Scientist: The target is an N-acetyltransferase from Bacteroidota: MTFDTIDTPRLQLRLLTPEVFQYIYQHFTDPELMVFLGLDSEEKLAVEKEKFSKGLSTHNKSFRYFNILEKNEGKIIGWCGFHTWYMDHARAEVGYGLYDDAYKKQGIMTEALNYVIQYGFDEMQLHRIEALTATYNIASIKLLENSGFTTEGVLREHYLIDGKWEDSVVFSLLKNEIKGYELK

The starting binder is: ETVPEKTRRLSVRLWQLALRQGELDAKAEANGGGDPADREARLANRGEFLKTAKEALKHMLDNDVNPDGPFAIVFYAADEAGLLRELSRMDF

Structure prediction before any mutation:
Amino acid sequence: MTFDTIDTPRLQLRLLTPEVFQYIYQHFTDPELMVFLGLDSEEKLAVEKEKFSKGLSTHNKSFRYFNILEKNEGKIIGWCGFHTWYMDHARAEVGYGLYDDAYKKQGIMTEALNYVIQYGFDEMQLHRIEALTATYNIASIKLLENSGFTTEGVLREHYLIDGKWEDSVVFSLLKNEIKGYELK
Amino acid sequence: ETVPEKTRRLSVRLWQLALRQGELDAKAEANGGGDPADREARLANRGEFLKTAKEALKHMLDNDVNPDGPFAIVFYAADEAGLLRELSRMDF
């Protein structure tokens, strides 16, 4: 199986898009497939199945997410990517997470995020990248600051999480603010 | 329940919860957006989605499930539900 990938010193960042279709065609029933694919007849499903089997299917969502694989064992250790992509305004929001605490505090997410940021500016043609995080998420705030993001403010009582109103800190990064990073 | 059976069950459940989120969102919009019952239903479904997503990711990581297809379903379902930012906010 061929993947769209970004190599970093310690990581392989692997785009999530192609493999979801292989999984659903293998494991979903026909009614579930029709709902997932937005199809209203079995005849249309048969056409889409044939297109998929010949490698002709494409499916783009409003996000570009990468699995983060560490290179020593090839283990998935987290994710990083973009969502809420407004193409006409050339902006998107970045999100990320590590699945395993063992990889925290080693610069892993900083390494991944910096490459994903470059992908957003170069491959998605973004002008502005946004990030929102909880005010108590000190690690995320430091990650964003160290990656060159500017703090724009606090959205008070922005989310209702587990019965509690939480603030969000808003960050942004503009294309002309990337230090020392120019792709050929 | 085998690892593949649990993976499929959680993946299908996530997709069902994402579709339900869309239905609840549409109902709330049709009702003008201010009805507390609609808000409560949407929050409950969101909570169930996020809980199920965490369970699915942990299950797949703990059992070395094929990382490419099943992991992506979590994010595709979250995008469909409009919950990608909430997913990013979770602690693992």
């Amino acid at each position: 199986m061929t993947f769209d990938t970004i190599d970093t010193p310690r990581l392989q960042l692997r785009l999530l898009t192609p493999e979801v279709f292989q999984y659903i065609y293998q494991h979903f029933t026909d009614p579930e497939l029709m709902v997932f694919l937005g199809l209203d007849s079995e005849e249309k499903l048969a056409v889409e199945k044939e297109k998929f089997s010949k490698g002709l299917s494409t499916h783009n969502k409003s996000f570009r997410y990468f699995n983060i694989l560490e290179k020593n064992e090839g283990k998935i250790i987290g994710w990083c990517g973009f969502h809420t992509w407004y193409m006409d305004h050339a902006r998107a929001e970045v999100g990320y997470g590590l699945y395993d605490d063992a990889y925290k505090k080693q610069g892993i997410m900083t390494e991944a995020l910096n490459y994903v940021i470059q992908y957003g500016f170069d491959e998605m043609q973004l002008h502005r990248i946004e990030a929102l995080t909880a005010t108590y998420n000190i690690a995320s705030i430091k990650l964003l600051e160290n990656s060159g993001f500017t703090t724009e403010g606090v959205l008070r009582e922005h989310y209702l999480i587990d019965g509690k109103w939480e603030d969000s800190v808003v960050f942004s990064l503009l294309k002309n603010e990337i230090k020392g990073y120019e792709l050929k | 329940e085998t690892v593949p059976e649990k993976t499929r069950r959680l993946s299908v459940r996530l997709w069902q919860l994402a579709l339900r989120q869309g239905e609840l969102d549409a109902k709330a919009e049709a009702n003008g957006g201010g009805d507390p019952a609609d808000r409560e239903a949407r929050l409950a479904n969101r909570g169930e989605f996020l809980k199920t997503a965490k369970e699915a990711l942990k299950h797949m990581l703990d059992n070395d499930v094929n990382p490419d297809g099943p992991f992506a379903i979590v994010f595709y379902a979250a995008d469909e539900a409009g919950l990608l930012r909430e997913l990013s906010r979770m602690d693992f």

All structures and binding outcomes here are computed predictions, not laboratory measurements.

Assess whether the binder substitutions F75->H, D79->F and L84->G together damage binding.

Colleague: They do; predicted binding suffers. Binder F75 and L84 originally lie against an aromatic patch that includes target F63 and Y65, while binder D79 hydrogen-bonds to target S62. The mutant cannot be placed reliably, so lost hydrophobic packing is only a plausible cause. We keep the starting design.

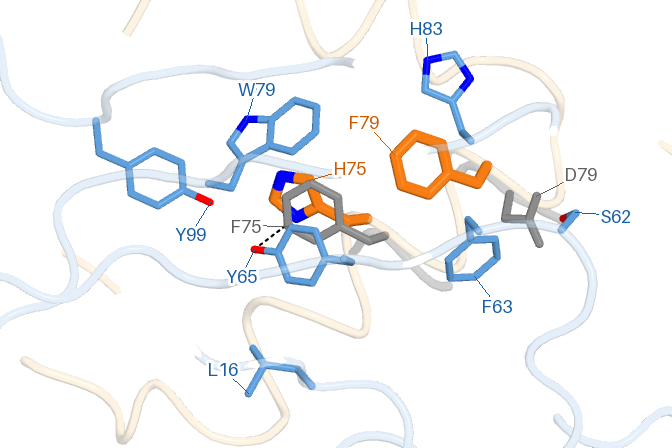
F75->H and D79->F near target S62, F63 and Y65, with old side chains gray, new ones orange and target residues blue. Only one of the repeated predictions is pictured each time, with dashes for its possible hydrogen bonds; some don't hold up in repeat predictions, and the text doesn't count them.

Scientist: Do R8->L, F75->H and R89->K weaken or strengthen binding?

Colleague: They weaken it sharply in the prediction, leaving no trustworthy pose. Binder R8 normally forms a salt bridge with target E32, and binder R89 engages target E166, D167 and S168. Leucine has no charge, and lysine cannot reproduce arginine's spread of hydrogen bonds, though histidine at 75 may share the blame.

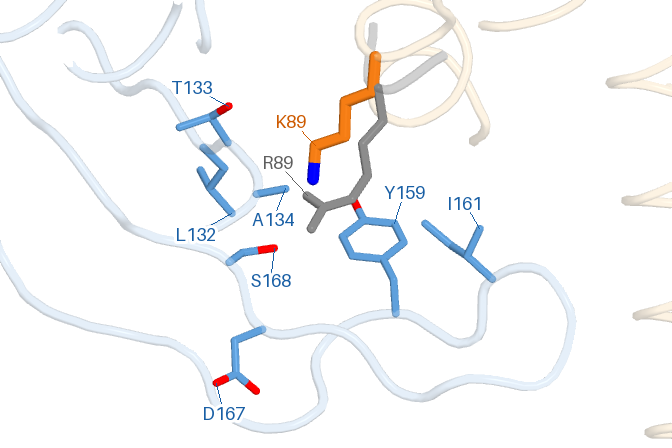
R89->K beside target Y159, D167 and S168.

Scientist: Assuming the L57->Y mutant were built, would it beat the best design so far?

Colleague: Probably not; it is predicted to fall short. L57, in the binder's second helix, rests against target Y99. A larger ring may fit poorly there, but the mutant's placement is too uncertain to tell.

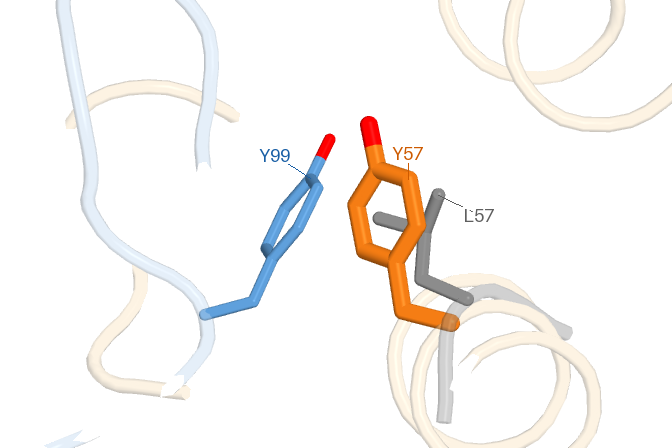
L57->Y next to target Y99.

Scientist: Assess whether F71->Y damages binding.

Colleague: It doesn't; predicted binding is stable. This ring in the binder's third helix keeps its contact with target I76 and loses the one with Y99. The added hydroxyl brings no evident benefit, so phenylalanine stays.

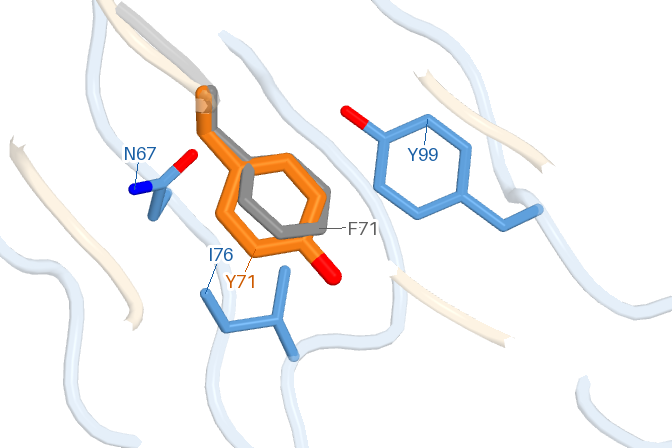
F71->Y with target N67, I76 and Y99.

Scientist: Does W15->Y weaken or strengthen binding?

Colleague: Neither; the prediction is steady. Either ring reaches from the binder's first helix to target F36, suggesting that a smaller aromatic can do the same job. We keep tryptophan.

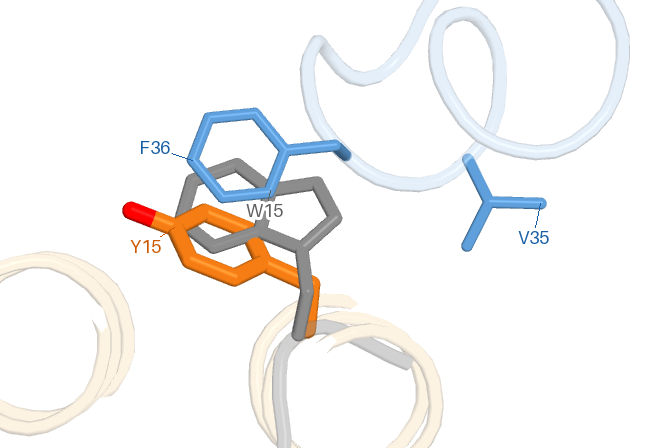
W15->Y beside target V35 and F36.

Scientist: If a mutant with P70->K and I73->T were built, would it bind better than the best design so far?

Colleague: Probably not; it is expected to fall far short. Binder P70 touches target Y23, and binder I73 nestles among target V20, Y23, I24 and F28. No dependable pose emerges for the mutant, but polar replacements plausibly suit this greasy surface badly.

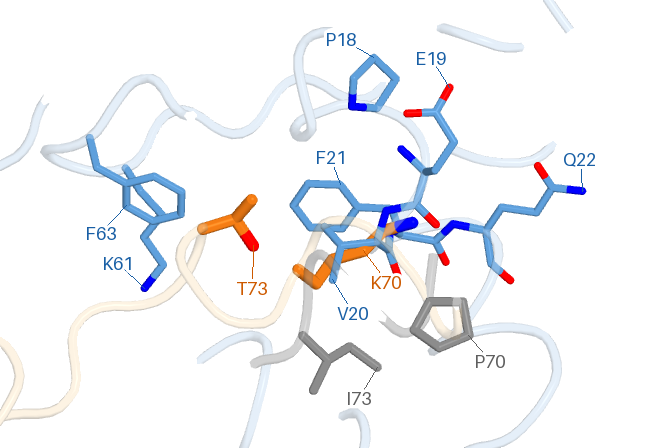
P70->K and I73->T, overlaid on the earlier design's pose, near target E19, V20 and F21.

Scientist: Assess whether L61->F with D68->P damages binding.

Colleague: It doesn't; predicted binding improves greatly. Binder L61 touches target I76 and Y99, whereas phenylalanine spreads across K75, I77, Y99, D100 and Y103, with a backbone hydrogen bond to K75. Proline at binder 68 gives up a salt bridge to target R14, but removes a negative charge near target E19. Binder D64 and D79 also gain salt bridges to target K75 and K61, respectively. Broader packing and reduced repulsion could both contribute, and both substitutions carry forward.

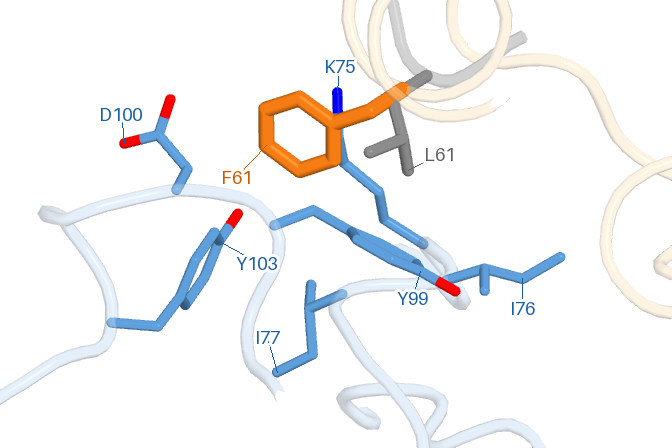
L61->F among target K75, I77, Y99, D100 and Y103.

Scientist: Do F61->I, P68->L and E86->D weaken or strengthen that new design's binding?

Colleague: They are predicted to weaken it severely. Isoleucine at binder 61 retains only target Y99, leucine at 68 lies against target R14 and E19, and the shorter acid at 86 scarcely reaches target Y159. The new salt bridges from binder D64 and D79 disappear too. Reduced reach at 61 and 86 may explain the drop.

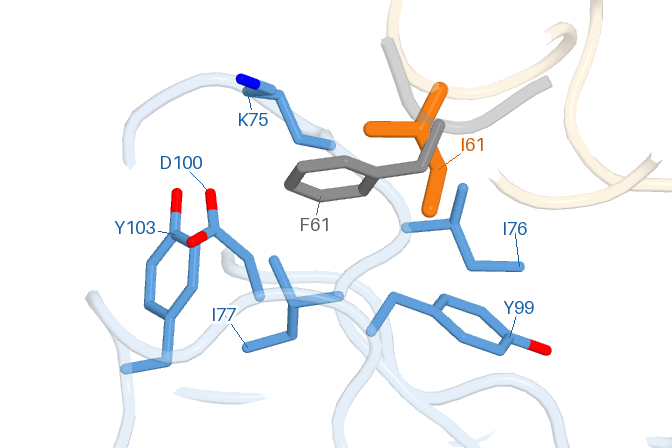
F61->I with target K75, I77, Y99 and Y103.

Scientist: Would a Y76->F mutant, once built, beat the best design so far?

Colleague: Probably not; they come out about even in the prediction. Without its hydroxyl, the binder's ring loses target T17 but still meets V20, F21, F36, K61 and F63. The ring seems to do most of the work. Tyrosine stays.

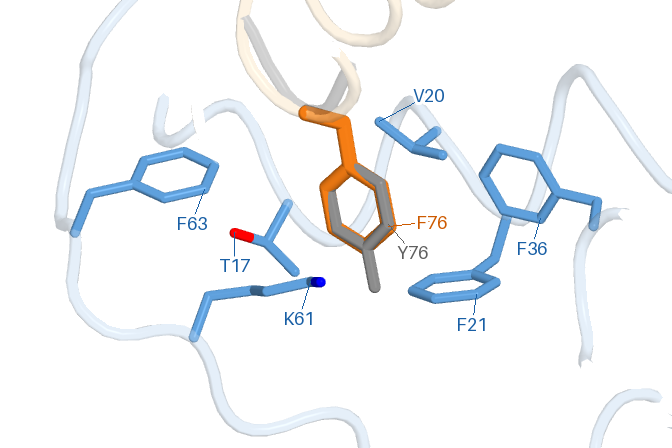
Y76->F among target V20, F21, F36, K61 and F63.

Scientist: Assess whether F71->W damages binding.

Colleague: It doesn't; modelled binding improves, and W71 carries forward. Tryptophan meets the same target residues, I76 and Y99, so the local contacts don't explain the gain. A subtle shift of the binder might: its W15 gains a hydrogen bond to the backbone of target F36, and its L19 and F75 pick up target V35 and F63, respectively.

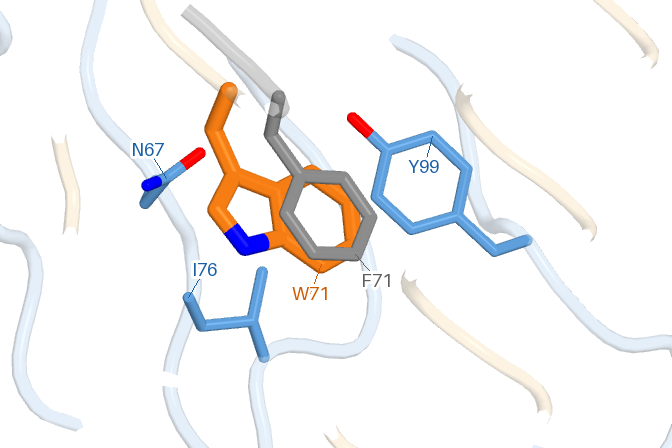
F71->W near target N67, I76 and Y99.

Scientist: Does E86->K weaken or strengthen binding?

Colleague: It weakens predicted binding greatly. Glutamate in the binder's fourth helix lies against target Y159, while lysine finds no lasting partner. The binder's hydrogen bonds from W15 and D79 also go. Losing the tyrosine contact may matter, and another positive charge near binder R85 and R89 could unsettle this helix.

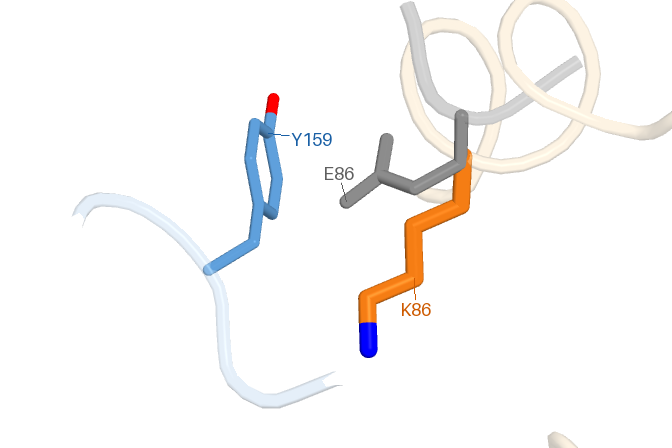
E86->K beside target Y159.

Scientist: Assuming a mutant with R8->Q, F61->I and D79->L were built, would it outdo the best design so far?

Colleague: Probably not; its computed binding is far weaker. Glutamine at binder 8 loses the salt bridge to target E32, and isoleucine at 61 again reaches only target Y99. Leucine at 79 still touches target F63 but cannot replace the polar links to K61 and S62. Any of these losses could contribute.

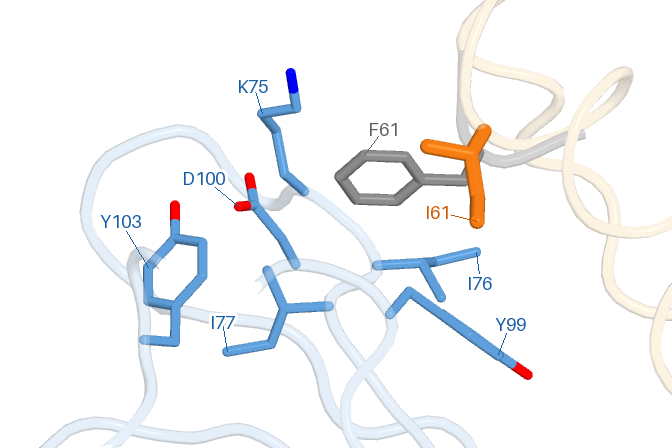
F61->I near target I77, Y99, D100 and Y103.

Scientist: Assess whether V12->M, F61->L and L84->D damage binding.

Colleague: They do; binding is expected to suffer. Methionine at binder 12 keeps valine's partners, target F28 and E32, but leucine at 61 holds only target Y99. Aspartate at 84 hydrogen-bonds to target Y65 and keeps H83, while losing F63. Thinner hydrophobic packing at 61 and 84 is a reasonable explanation, though neither change is isolated.

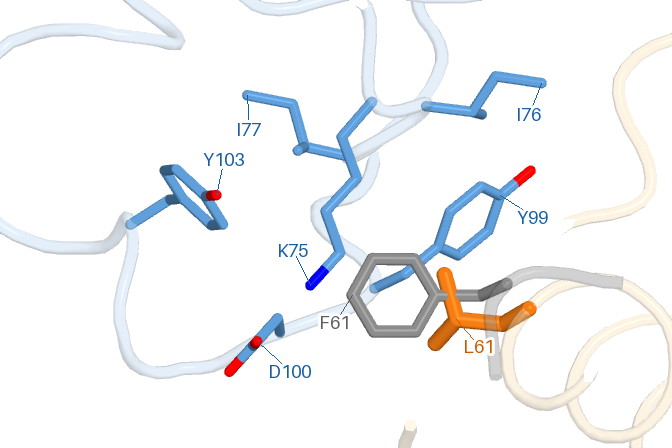
F61->L with target K75, I77, Y99 and Y103.

Scientist: Do N66->R, D79->P and R85->T weaken or strengthen binding?

Colleague: They weaken it markedly, according to the prediction. Binder loop position 66 trades a hydrogen bond with target R14 for one with the backbone of target E73. Proline at 79 loses target K61, S62 and F63, and may distort the binder's third helix. Threonine at 85 still hydrogen-bonds to target E93, but lacks the charge for arginine's salt bridge. Their separate costs are unknown.

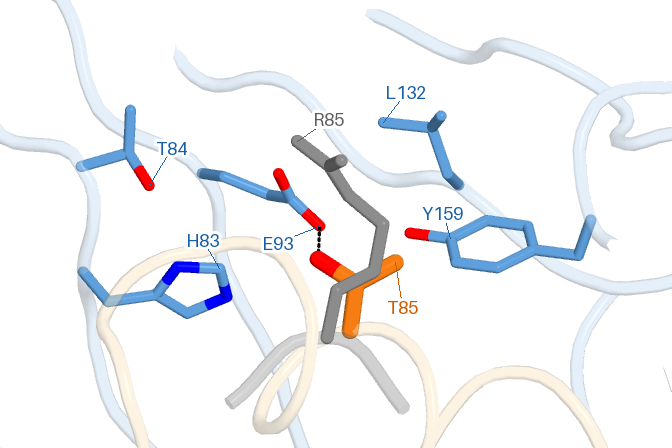
R85->T beside target H83, E93 and Y159.

Scientist: If G69->L were built, would it beat the best design so far?

Colleague: Probably not; predicted binding is about level. Binder G69 only grazes the target, and leucine makes fuller contact with target V20 and Y23. However, the binder's first helix loses contacts with target H27 and V35, perhaps cancelling the benefit. Glycine stays.

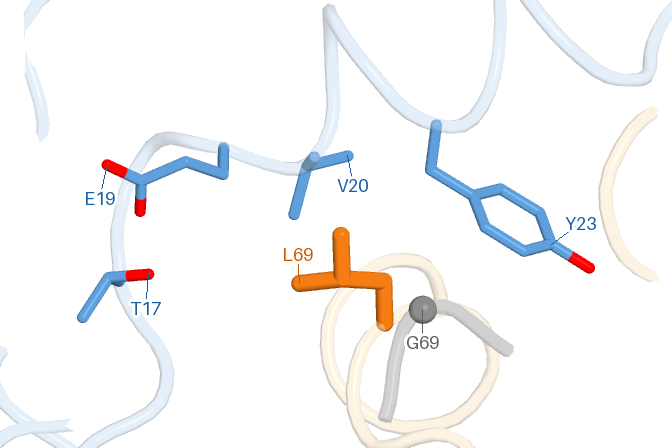
G69->L near target E19, V20 and Y23.

Scientist: Assess whether S11->L, P67->D and P68->D damage binding.

Colleague: They don't; computed binding improves, and all three carry forward. Aspartate at binder 67 touches target Y23, where proline has no consistent partner. Position 68 leaves target F3 and E19 for a salt bridge with target R14, a hydrogen bond to N67 and contact with L16 and P18. Leucine at binder 11 loses serine's contact with target F28 and just brushes F36. The new polar links may help, but no substitution can take sole credit.

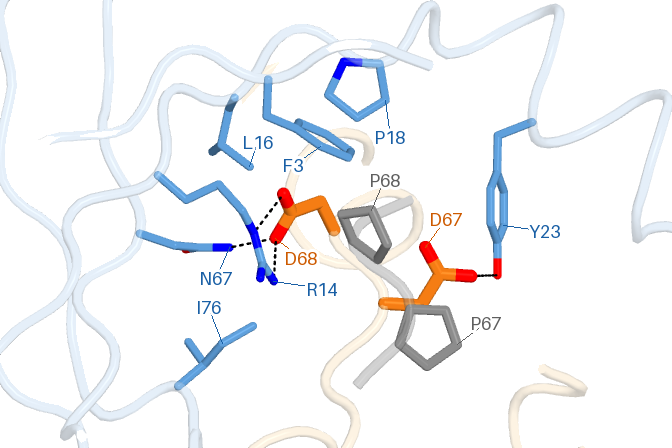
P67->D and P68->D among target R14, L16, P18, Y23 and N67.

Scientist: Do L43->Y, W71->V and L84->N weaken or strengthen binding?

Colleague: They weaken predicted binding drastically, and the mutant has no reliable placement. Beforehand, binder L43 meets target L160, binder W71 covers target I76 and Y99, and binder L84 sits against target F63, Y65 and H83. Enlarging the first, shrinking the second and making the third polar may disturb several hydrophobic patches at once.

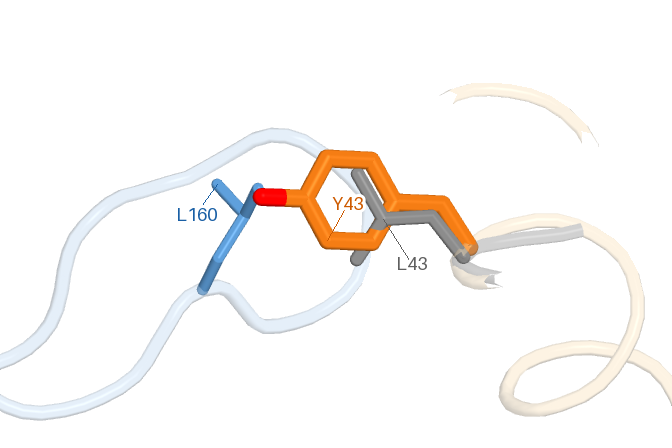
L43->Y, overlaid on the earlier design's pose, beside target L160.

Scientist: Assuming a mutant with P70->I and W71->F were built, would it beat the best design so far?

Colleague: Probably not; they are predicted to be about even, so neither substitution is kept. Binder 70 still touches target Y23, and binder 71 still meets target I76 and Y99. Tryptophan's earlier advantage may depend on its surroundings, or isoleucine may offset its loss.

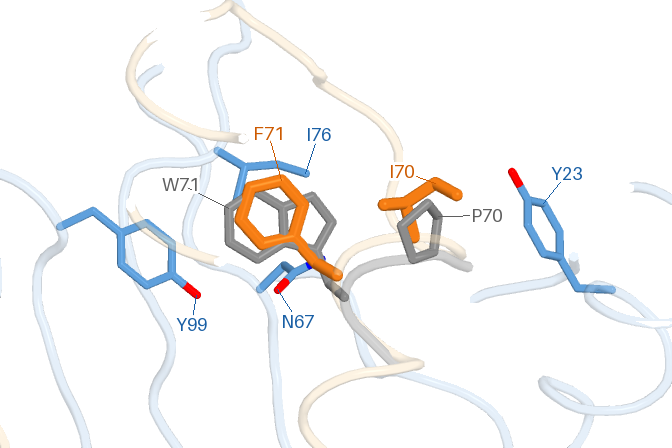
P70->I and W71->F with target Y23, I76 and Y99.

Scientist: Which design comes out best overall?

Colleague: The one carrying S11->L, L61->F, P67->D and F71->W, with position 68 back at its original aspartate. It has a confidently modelled interface and is predicted to bind far better than the start: ETVPEKTRRLLVRLWQLALRQGELDAKAEANGGGDPADREARLANRGEFLKTAKEALKHMFDNDVNDDGPWAIVFYAADEAGLLRELSRMDF

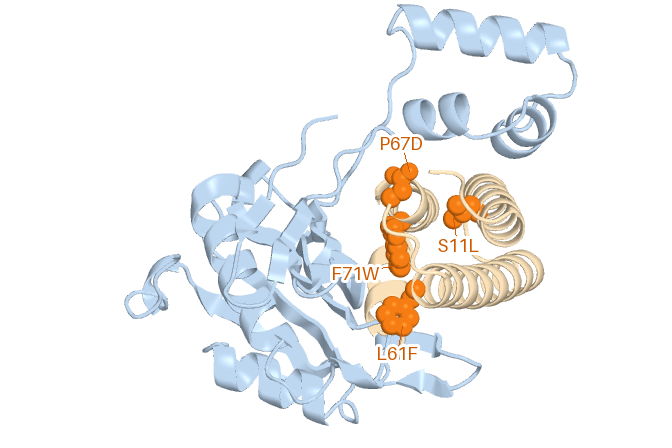
The whole final complex, with the target pale blue, the binder pale orange and side chains that differ from the start as orange spheres.

Scientist: What does this target want from a binder?

Colleague: The predictions favor aromatic packing around target I76, I77 and Y99, with phenylalanine at binder 61 and a ring at 71, where tryptophan has an edge in one setting. Nearby, binder 57 does better as leucine than tyrosine. They also favor keeping binder I73, F75 and L84 hydrophobic against the target's patches around Y23 and F63, although that evidence comes from combined substitutions.

Around those patches, the favored designs pair binder R8, R85 and R89 with target E32, E93 and E166, respectively. The best also sets binder D68 against target R14, D79 against target S62 and E86 against target Y159. Binder 15 and 76 tolerate the aromatic swaps tried.

The clearest single change to avoid is lysine at binder 86. The predictions also disfavor combinations that shrink 61, make the hydrophobic positions polar or strip away the salt bridges.